User: The target is an acyltransferase from Sphingomonadales.

Target sequence: MTILAPLRKPWRFFGNFLRKLVATLAVPSLALGRGTQIAQHVVLRISDGGSLVLGNETQIDRQCCLIAKYGRLGIGRGGFVGQGSVIVARESITIGDDVLIGEYVTIRDQDHRFGGPEATARNGFETAPIVIGNNVWIGAKATITKGVTIGDNSVIGANSVVTRDIPANVVAAGVPARIVKHMESSAT

Starting minibinder: MKKIKVYKENGKYYAEYEGKRYRAVPPIDFFPSIRELFKYAGSSYLPLYDEEEGRNRFFRREDVIE

Predicted structure:
Amino acid sequence: MTILAPLRKPWRFFGNFLRKLVATLAVPSLALGRGTQIAQHVVLRISDGGSLVLGNETQIDRQCCLIAKYGRLGIGRGGFVGQGSVIVARESITIGDDVLIGEYVTIRDQDHRFGGPEATARNGFETAPIVIGNNVWIGAKATITKGVTIGDNSVIGANSVVTRDIPANVVAAGVPARIVKHMESSAT
Amino acid sequence: MKKIKVYKENGKYYAEYEGKRYRAVPPIDFFPSIRELFKYAGSSYLPLYDEEEGRNRFFRREDVIE
């Protein structure tokens, strides 16, 4: 019987392409589009029937944690997930094209659940889908909570907590986030 | 470190950097200045679209000037 030592050194010499190829072949429910870039110390975790899809040219900065447990996590093309951000899908998180997610953002489609009429085993998590449109900019250190829809072209201010739907073409900020500016059409 | 100069032309933001032209995409173009955009977003990065390669390039905030 031949026992091979771990091959840790080759992984440090291989670029983004080879890391993506190995991950895709090893995890069938993971789909990485062409030109995606996954920085160092990124955790991509899929478990319990979840799936994770990154569109073409999407970039995941260092120290991000993208988790799809039970649920689906999808990011469209041309996206950016800033350093240290955490995205956890337990039901469904759909993020559109050209979305900029700042550093240390938290996006979770679940909430801690206590109480209710059922036995403890059924009091796990309460989930609701998150939908983030196209060309959205989520400012640094923002938190997106379950069930939120953010419309296209909107900006979420830094350090904001989004607990309600945000329409398209606005700036929303604060804890909880409120509309602070409507973006002007460039018609004239 | 080399700075990237961002300018507005015909209602859209552009930049020239290392022989390439970049452009902003919504929502960036809706702001009267990049400084005002950063005021709200607080990000350490500015995304600018590389039309030749068909993808965004991300520039550090401190490297961006107007």

Advisor: All structures and binding outcomes here are predicted, not measured.

User: The binder's loop residue Ser43 rests against target Trp137. Does valine in place of Ser43 strengthen binding?

Advisor: No, predicted binding stays roughly where it was. Valine also rests on Trp137, while binder Leu46 loses contact with that ring, so there may be little net gain in packing. The starting design remains the baseline.

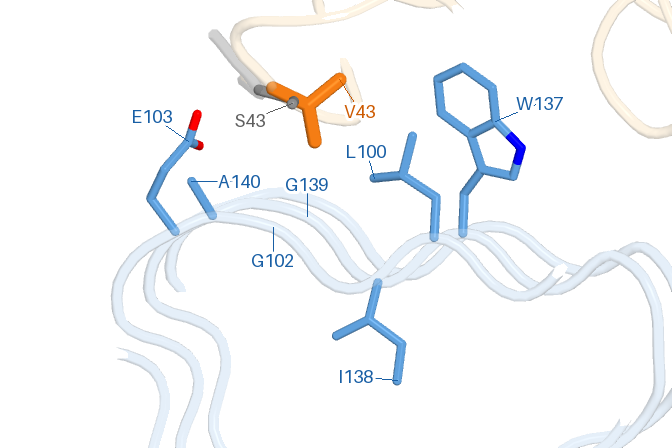
Valine (orange) in place of Ser43 (gray), with target residues in blue, including Glu103 and Trp137. The close-ups each come from a single predicted structure, whose polar contacts are dashed; the text counts only contacts that most of the models share.

User: Phe38, in the binder's second helix, only grazes target Trp137. Is a design with alanine in place of Phe38 predicted to be better?

Advisor: No, it is predicted to be worse, so Phe38 stays. Alanine makes no lasting target contact, though binder Phe30 gains one with target Asn153. The contacts hardly explain the decline; the ring may support the binder's own fold.

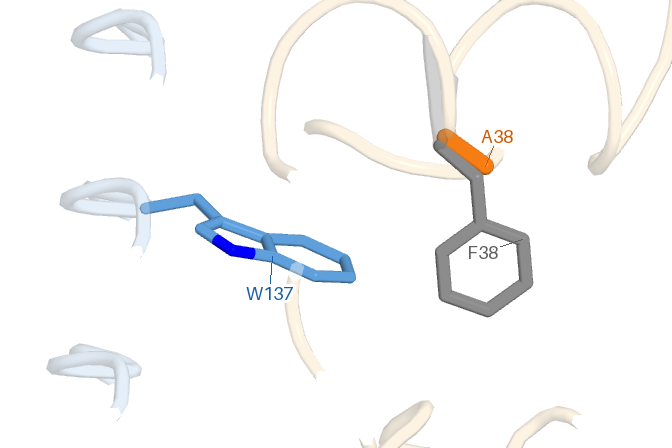
Alanine in place of Phe38, with target Trp137.

User: In that helix, Tyr40 touches target Val171 and shares a backbone hydrogen bond with Ala158. Binder Phe58, on a strand, lies against target Gln59, Phe80 and Leu100. Is phenylalanine in place of Tyr40, with tyrosine in place of Phe58, likely to hurt the interaction?

Advisor: No, the pair is expected to help, and both enter the baseline. Phe40 keeps the backbone bond and nestles among target Val155, Gly157, Val171 and Ala173, a nonpolar patch that plausibly prefers a ring without a hydroxyl. Tyr58 lies on target Gly79, Phe80 and Leu100 and hydrogen-bonds to the Gly78 backbone. Neither substitution can be credited alone.

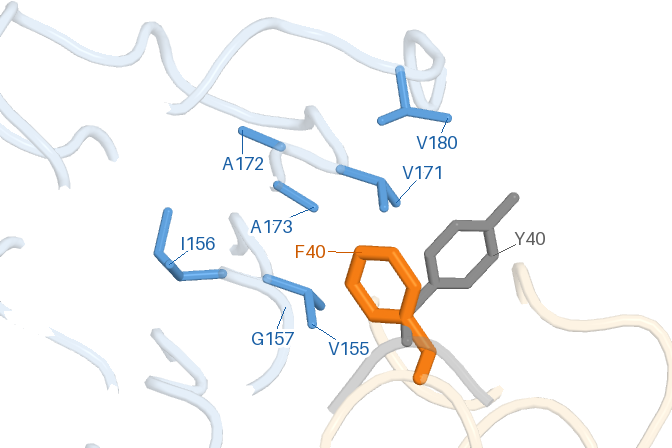
Phenylalanine in place of Tyr40, with target Val155, Gly157, Val171 and Ala173.

User: The binder's loop residue Ser44 hydrogen-bonds to target Glu103, and its strand neighbour Tyr45 touches target Phe80. How do asparagine in place of Ser44 and arginine in place of Tyr45 change affinity?

Advisor: They are predicted to raise it, and both carry forward. Asn44 sits against Glu103 and keeps the backbone hydrogen bond. Arg45 still touches Phe80 and adds a salt bridge to target Asp61. That charge pairing may contribute, though this design doesn't separate the two substitutions.

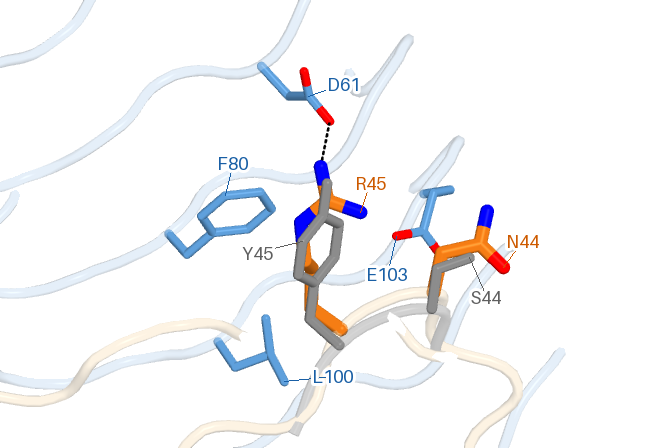
Asparagine in place of Ser44 and arginine in place of Tyr45, with target Asp61, Phe80 and Glu103.

User: The binder's strand residue Leu46 touches target Trp137, and binder Tyr58 bonds to target Gly78. Categorise phenylalanine in place of both Leu46 and Tyr58: affinity-enhancing, affinity-reducing or affinity-neutral.

Advisor: Affinity-reducing, as modelled, so the baseline stands. Both rings keep the earlier packing, but the Gly78 hydrogen bond disappears, as does binder Arg45's salt bridge to target Asp61. These polar losses may explain the decline, and either substitution could be responsible.

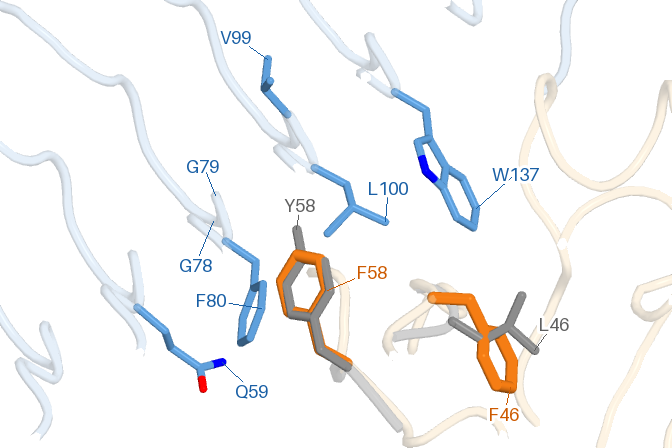
Phenylalanine in place of Leu46 and Tyr58, with target Gly78, Phe80, Leu100 and Trp137.

User: Phe30, in the binder's first helix, leans on target Met183. Does arginine in place of Phe30 strengthen the binder's hold?

Advisor: No, computed binding is about the same, and Phe30 stays. Arginine still leans on Met183 and hydrogen-bonds to the backbone of target Glu184. Its long chain and new bond may just make up for the ring.

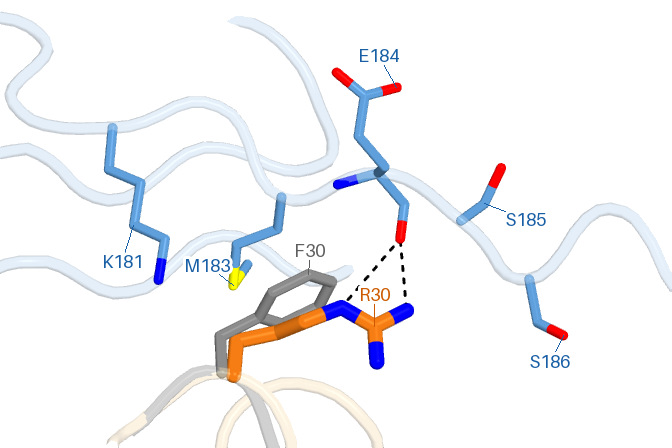
Arginine in place of Phe30, with target Lys181, Met183 and Glu184.

User: In the same helix, Ile28 touches target Trp137, while binder Tyr58 covers target Gly78, Gly79, Phe80 and Leu100. Is a design with methionine in place of Ile28 and arginine in place of Tyr58 predicted to bind better?

Advisor: No, it is predicted to be far worse, and neither is kept. No reliable bound arrangement emerges, so there are no new contacts to interpret. Disturbing two packing sites at once may be too costly.

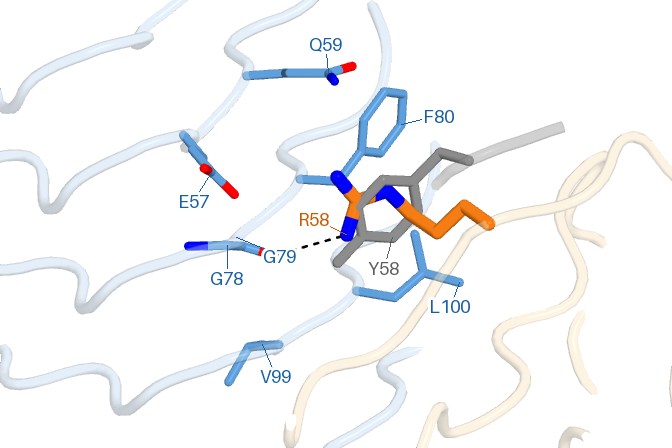
Arginine in place of Tyr58, with target Gly78, Phe80 and Leu100.

User: Is leucine in place of Tyr58, at that same patch around target Gly78 and Phe80, likely to hurt?

Advisor: Yes, it is expected to weaken binding, so Tyr58 stays. Leucine touches target Gln59 and Phe80 but gives up Gly78, Gly79 and Leu100. The site seems to favor tyrosine's broad ring and hydrogen-bonding hydroxyl over a smaller nonpolar group.

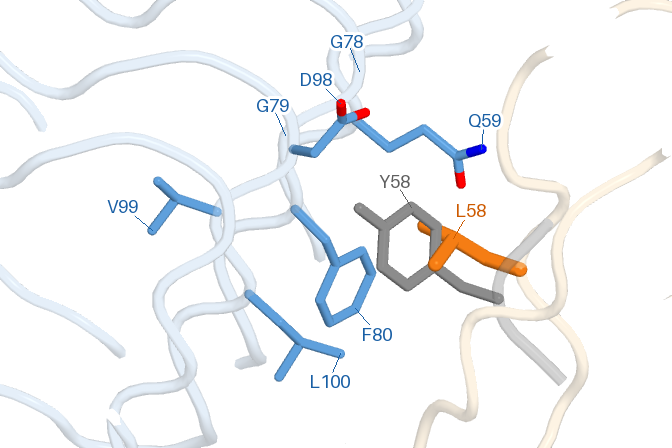
Leucine in place of Tyr58, with target Gln59, Gly78, Phe80 and Leu100.

User: Val25, in a binder loop, touches target Asn135. How does lysine in place of Val25 change affinity?

Advisor: It raises predicted affinity, and Lys25 joins the baseline. Lysine trades the Asn135 contact for a salt bridge with target Asp98. Its length and positive charge probably let it use an acidic partner that valine cannot.

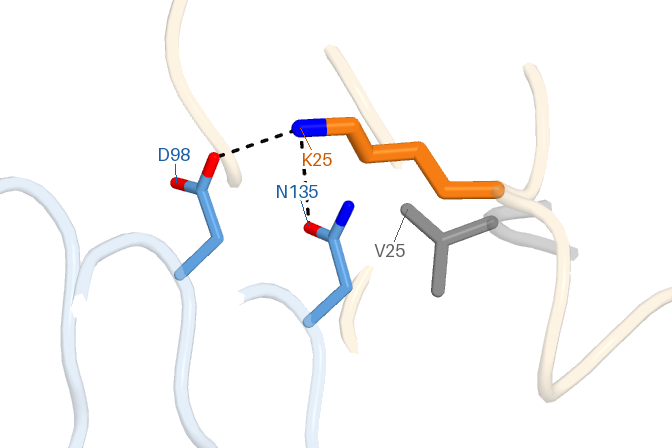
Lysine in place of Val25, with target Asp98 and Asn135.

User: Asn56, on a binder strand, just brushes target Gly78 and Asp98. Is arginine in place of Asn56 affinity-enhancing, affinity-reducing or affinity-neutral?

Advisor: Affinity-neutral in the prediction, so Asn56 remains. Arginine lies against Asp98 and hydrogen-bonds to its backbone, and binder Tyr49 also bonds to Asp98. However, the binder loses Lys25's salt bridge and packing by Pro27 and Leu46, so gains and losses may cancel.

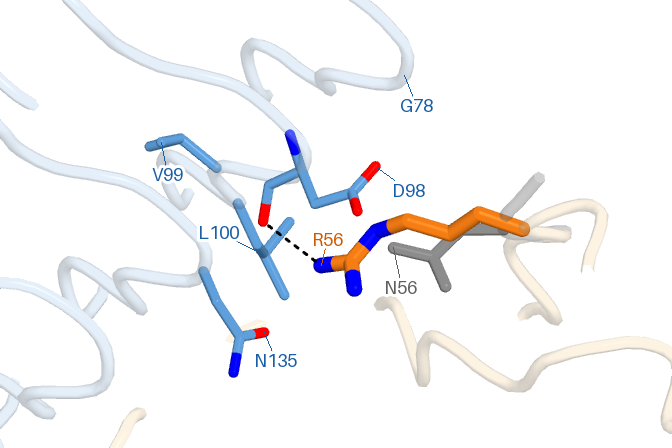
Arginine in place of Asn56, with target Gly78 and Asp98.

User: In the binder's helices, Pro27 touches target Asn153 and Leu37 touches target Trp137. Does tyrosine in place of both Pro27 and Leu37 strengthen binding?

Advisor: No, predicted binding gets far weaker, and the baseline is unchanged. The binder cannot be placed on the target with confidence. Added bulk could be the cause, but there are no contacts to confirm it.

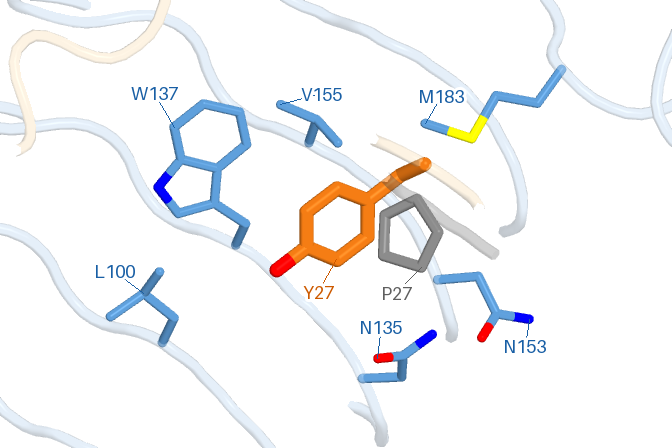
Tyrosine in place of Pro27, with target Asn135, Trp137, Asn153 and Val155.

User: Starting from those same contacts, is tyrosine in place of Pro27 with methionine in place of Leu37 predicted to beat the baseline?

Advisor: No, it is predicted to be far worse, and both are dropped. Met37 still touches target Trp137, but Tyr27 finds no stable partner, and binder Phe31 leaves target Val155 and Val171. This casts suspicion on Tyr27 without isolating it.

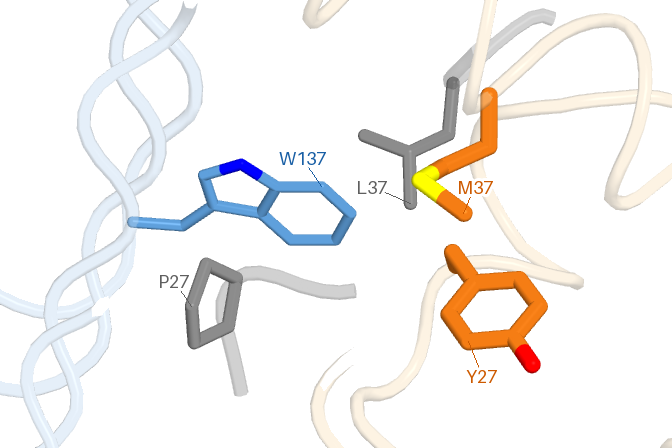
Tyrosine in place of Pro27 and methionine in place of Leu37, with target Trp137 and the old binder overlaid on the new pose.

User: Binder Pro27 meets target Asn153, and binder Asn44 meets target Glu103. Are phenylalanine in place of Pro27 and arginine in place of Asn44 likely to hurt?

Advisor: Yes, they are expected to hurt greatly, so neither carries forward. Phe27 lands on target Trp137, while the binder loses Ile28's contact there, Lys25's salt bridge and some Phe31 packing. Arg44 keeps Glu103 and hydrogen-bonds to target Gln83, but sits near the target's positive Arg62. Both displaced packing and charge repulsion could contribute.

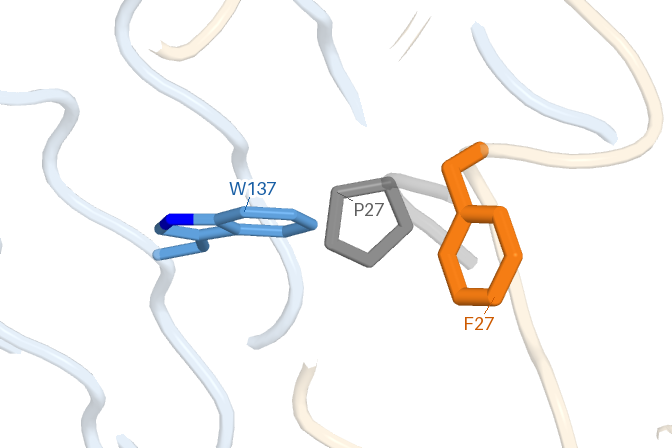
Phenylalanine in place of Pro27, with target Trp137 and the old binder overlaid on the new pose.

User: How does tyrosine in place of Pro27 alone, beside target Asn153, change affinity?

Advisor: It sharply lowers predicted affinity, so Pro27 stays. Tyrosine reaches target Asn135, Trp137 and Val155, and binder Asn56 gains hydrogen bonds. Yet binder Ile28 leaves Trp137, Phe30 leaves target Lys181, and Asn44 loses its backbone bond to target Glu103. This substitution alone is enough for a large loss, perhaps because compact, rigid proline seats the first helix in a way aromatic residues cannot.

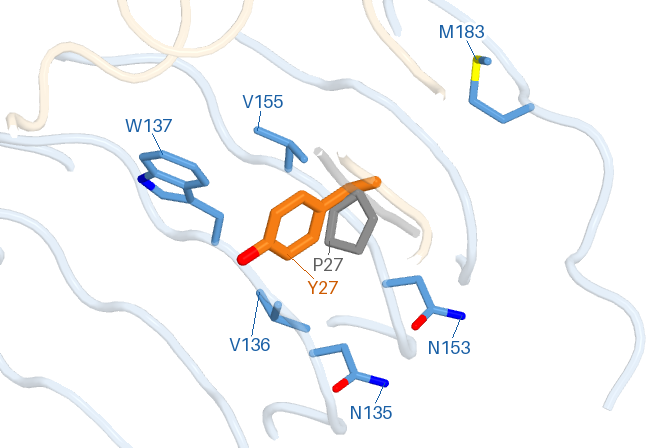
Tyrosine in place of Pro27, with target Asn135, Trp137, Asn153 and Val155.

User: Ala41, in the binder's second helix, touches target Trp137 and shares a backbone hydrogen bond with Ala140. Categorise leucine in place of Ala41: affinity-enhancing, affinity-reducing or affinity-neutral.

Advisor: Affinity-reducing, as computed, so Ala41 stays. Leucine keeps both contacts and adds target Gly139. However, binder Pro27 shifts from target Asn153 to Trp137, and binder Phe31 loses target Val155 and Val171. The larger side chain probably nudges the binder out of position.

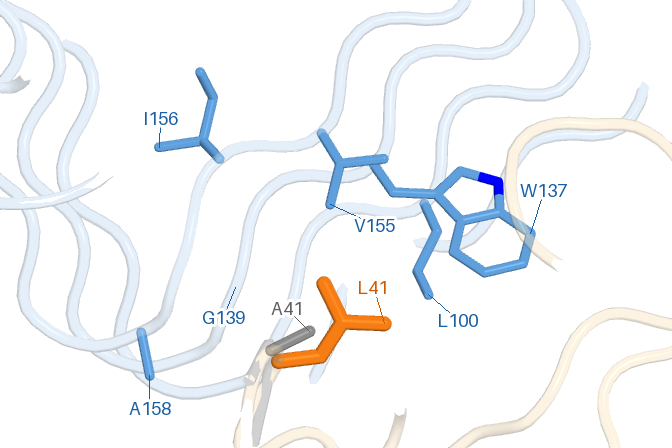
Leucine in place of Ala41, with target Trp137, Gly139 and Val155.

User: Which design is best overall?

Advisor: The one with lysine in place of Val25, phenylalanine in place of Tyr40, asparagine in place of Ser44, arginine in place of Tyr45 and tyrosine in place of Phe58. It is predicted to bind far better than the start, with a confidently modelled interface.

Its sequence: MKKIKVYKENGKYYAEYEGKRYRAKPPIDFFPSIRELFKFAGSNRLPLYDEEEGRNRYFRREDVIE

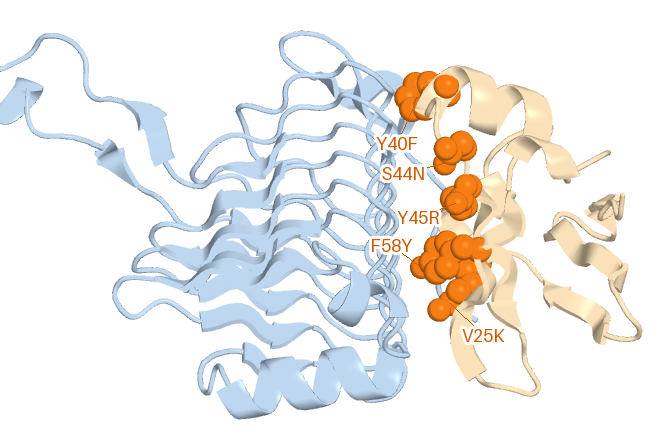
The whole final complex, with the target pale blue, the binder pale orange and the substituted side chains as orange spheres.

User: What does this target want from a binder?

Advisor: The predictions favor nonpolar packing around target Trp137, supplied by binder Ile28, Leu37, Ala41, Leu46 and Pro47, and aromatic rings at binder positions 30, 31 and 40 over the patch around target Val171. Backbone hydrogen bonds tie binder positions 40 and 41 to target Ala158 and Ala140. At binder position 58 they favor tyrosine, which covers target Phe80 and Leu100 while bonding to Gly78.

Around this packing, they favor positive side chains facing acids: binder Lys25, Arg45 and Arg55 pair with target Asp98, Asp61 and Glu57, respectively. In the binder, valine at 43 and arginine at 30 or 56 are tolerated without gain.

They disfavor an aromatic residue in place of the binder's Pro27, leucine in place of Ala41 or Tyr58, and alanine in place of Phe38. A larger side chain that adds local contacts can still lower predicted affinity when the rest of the interface shifts around it.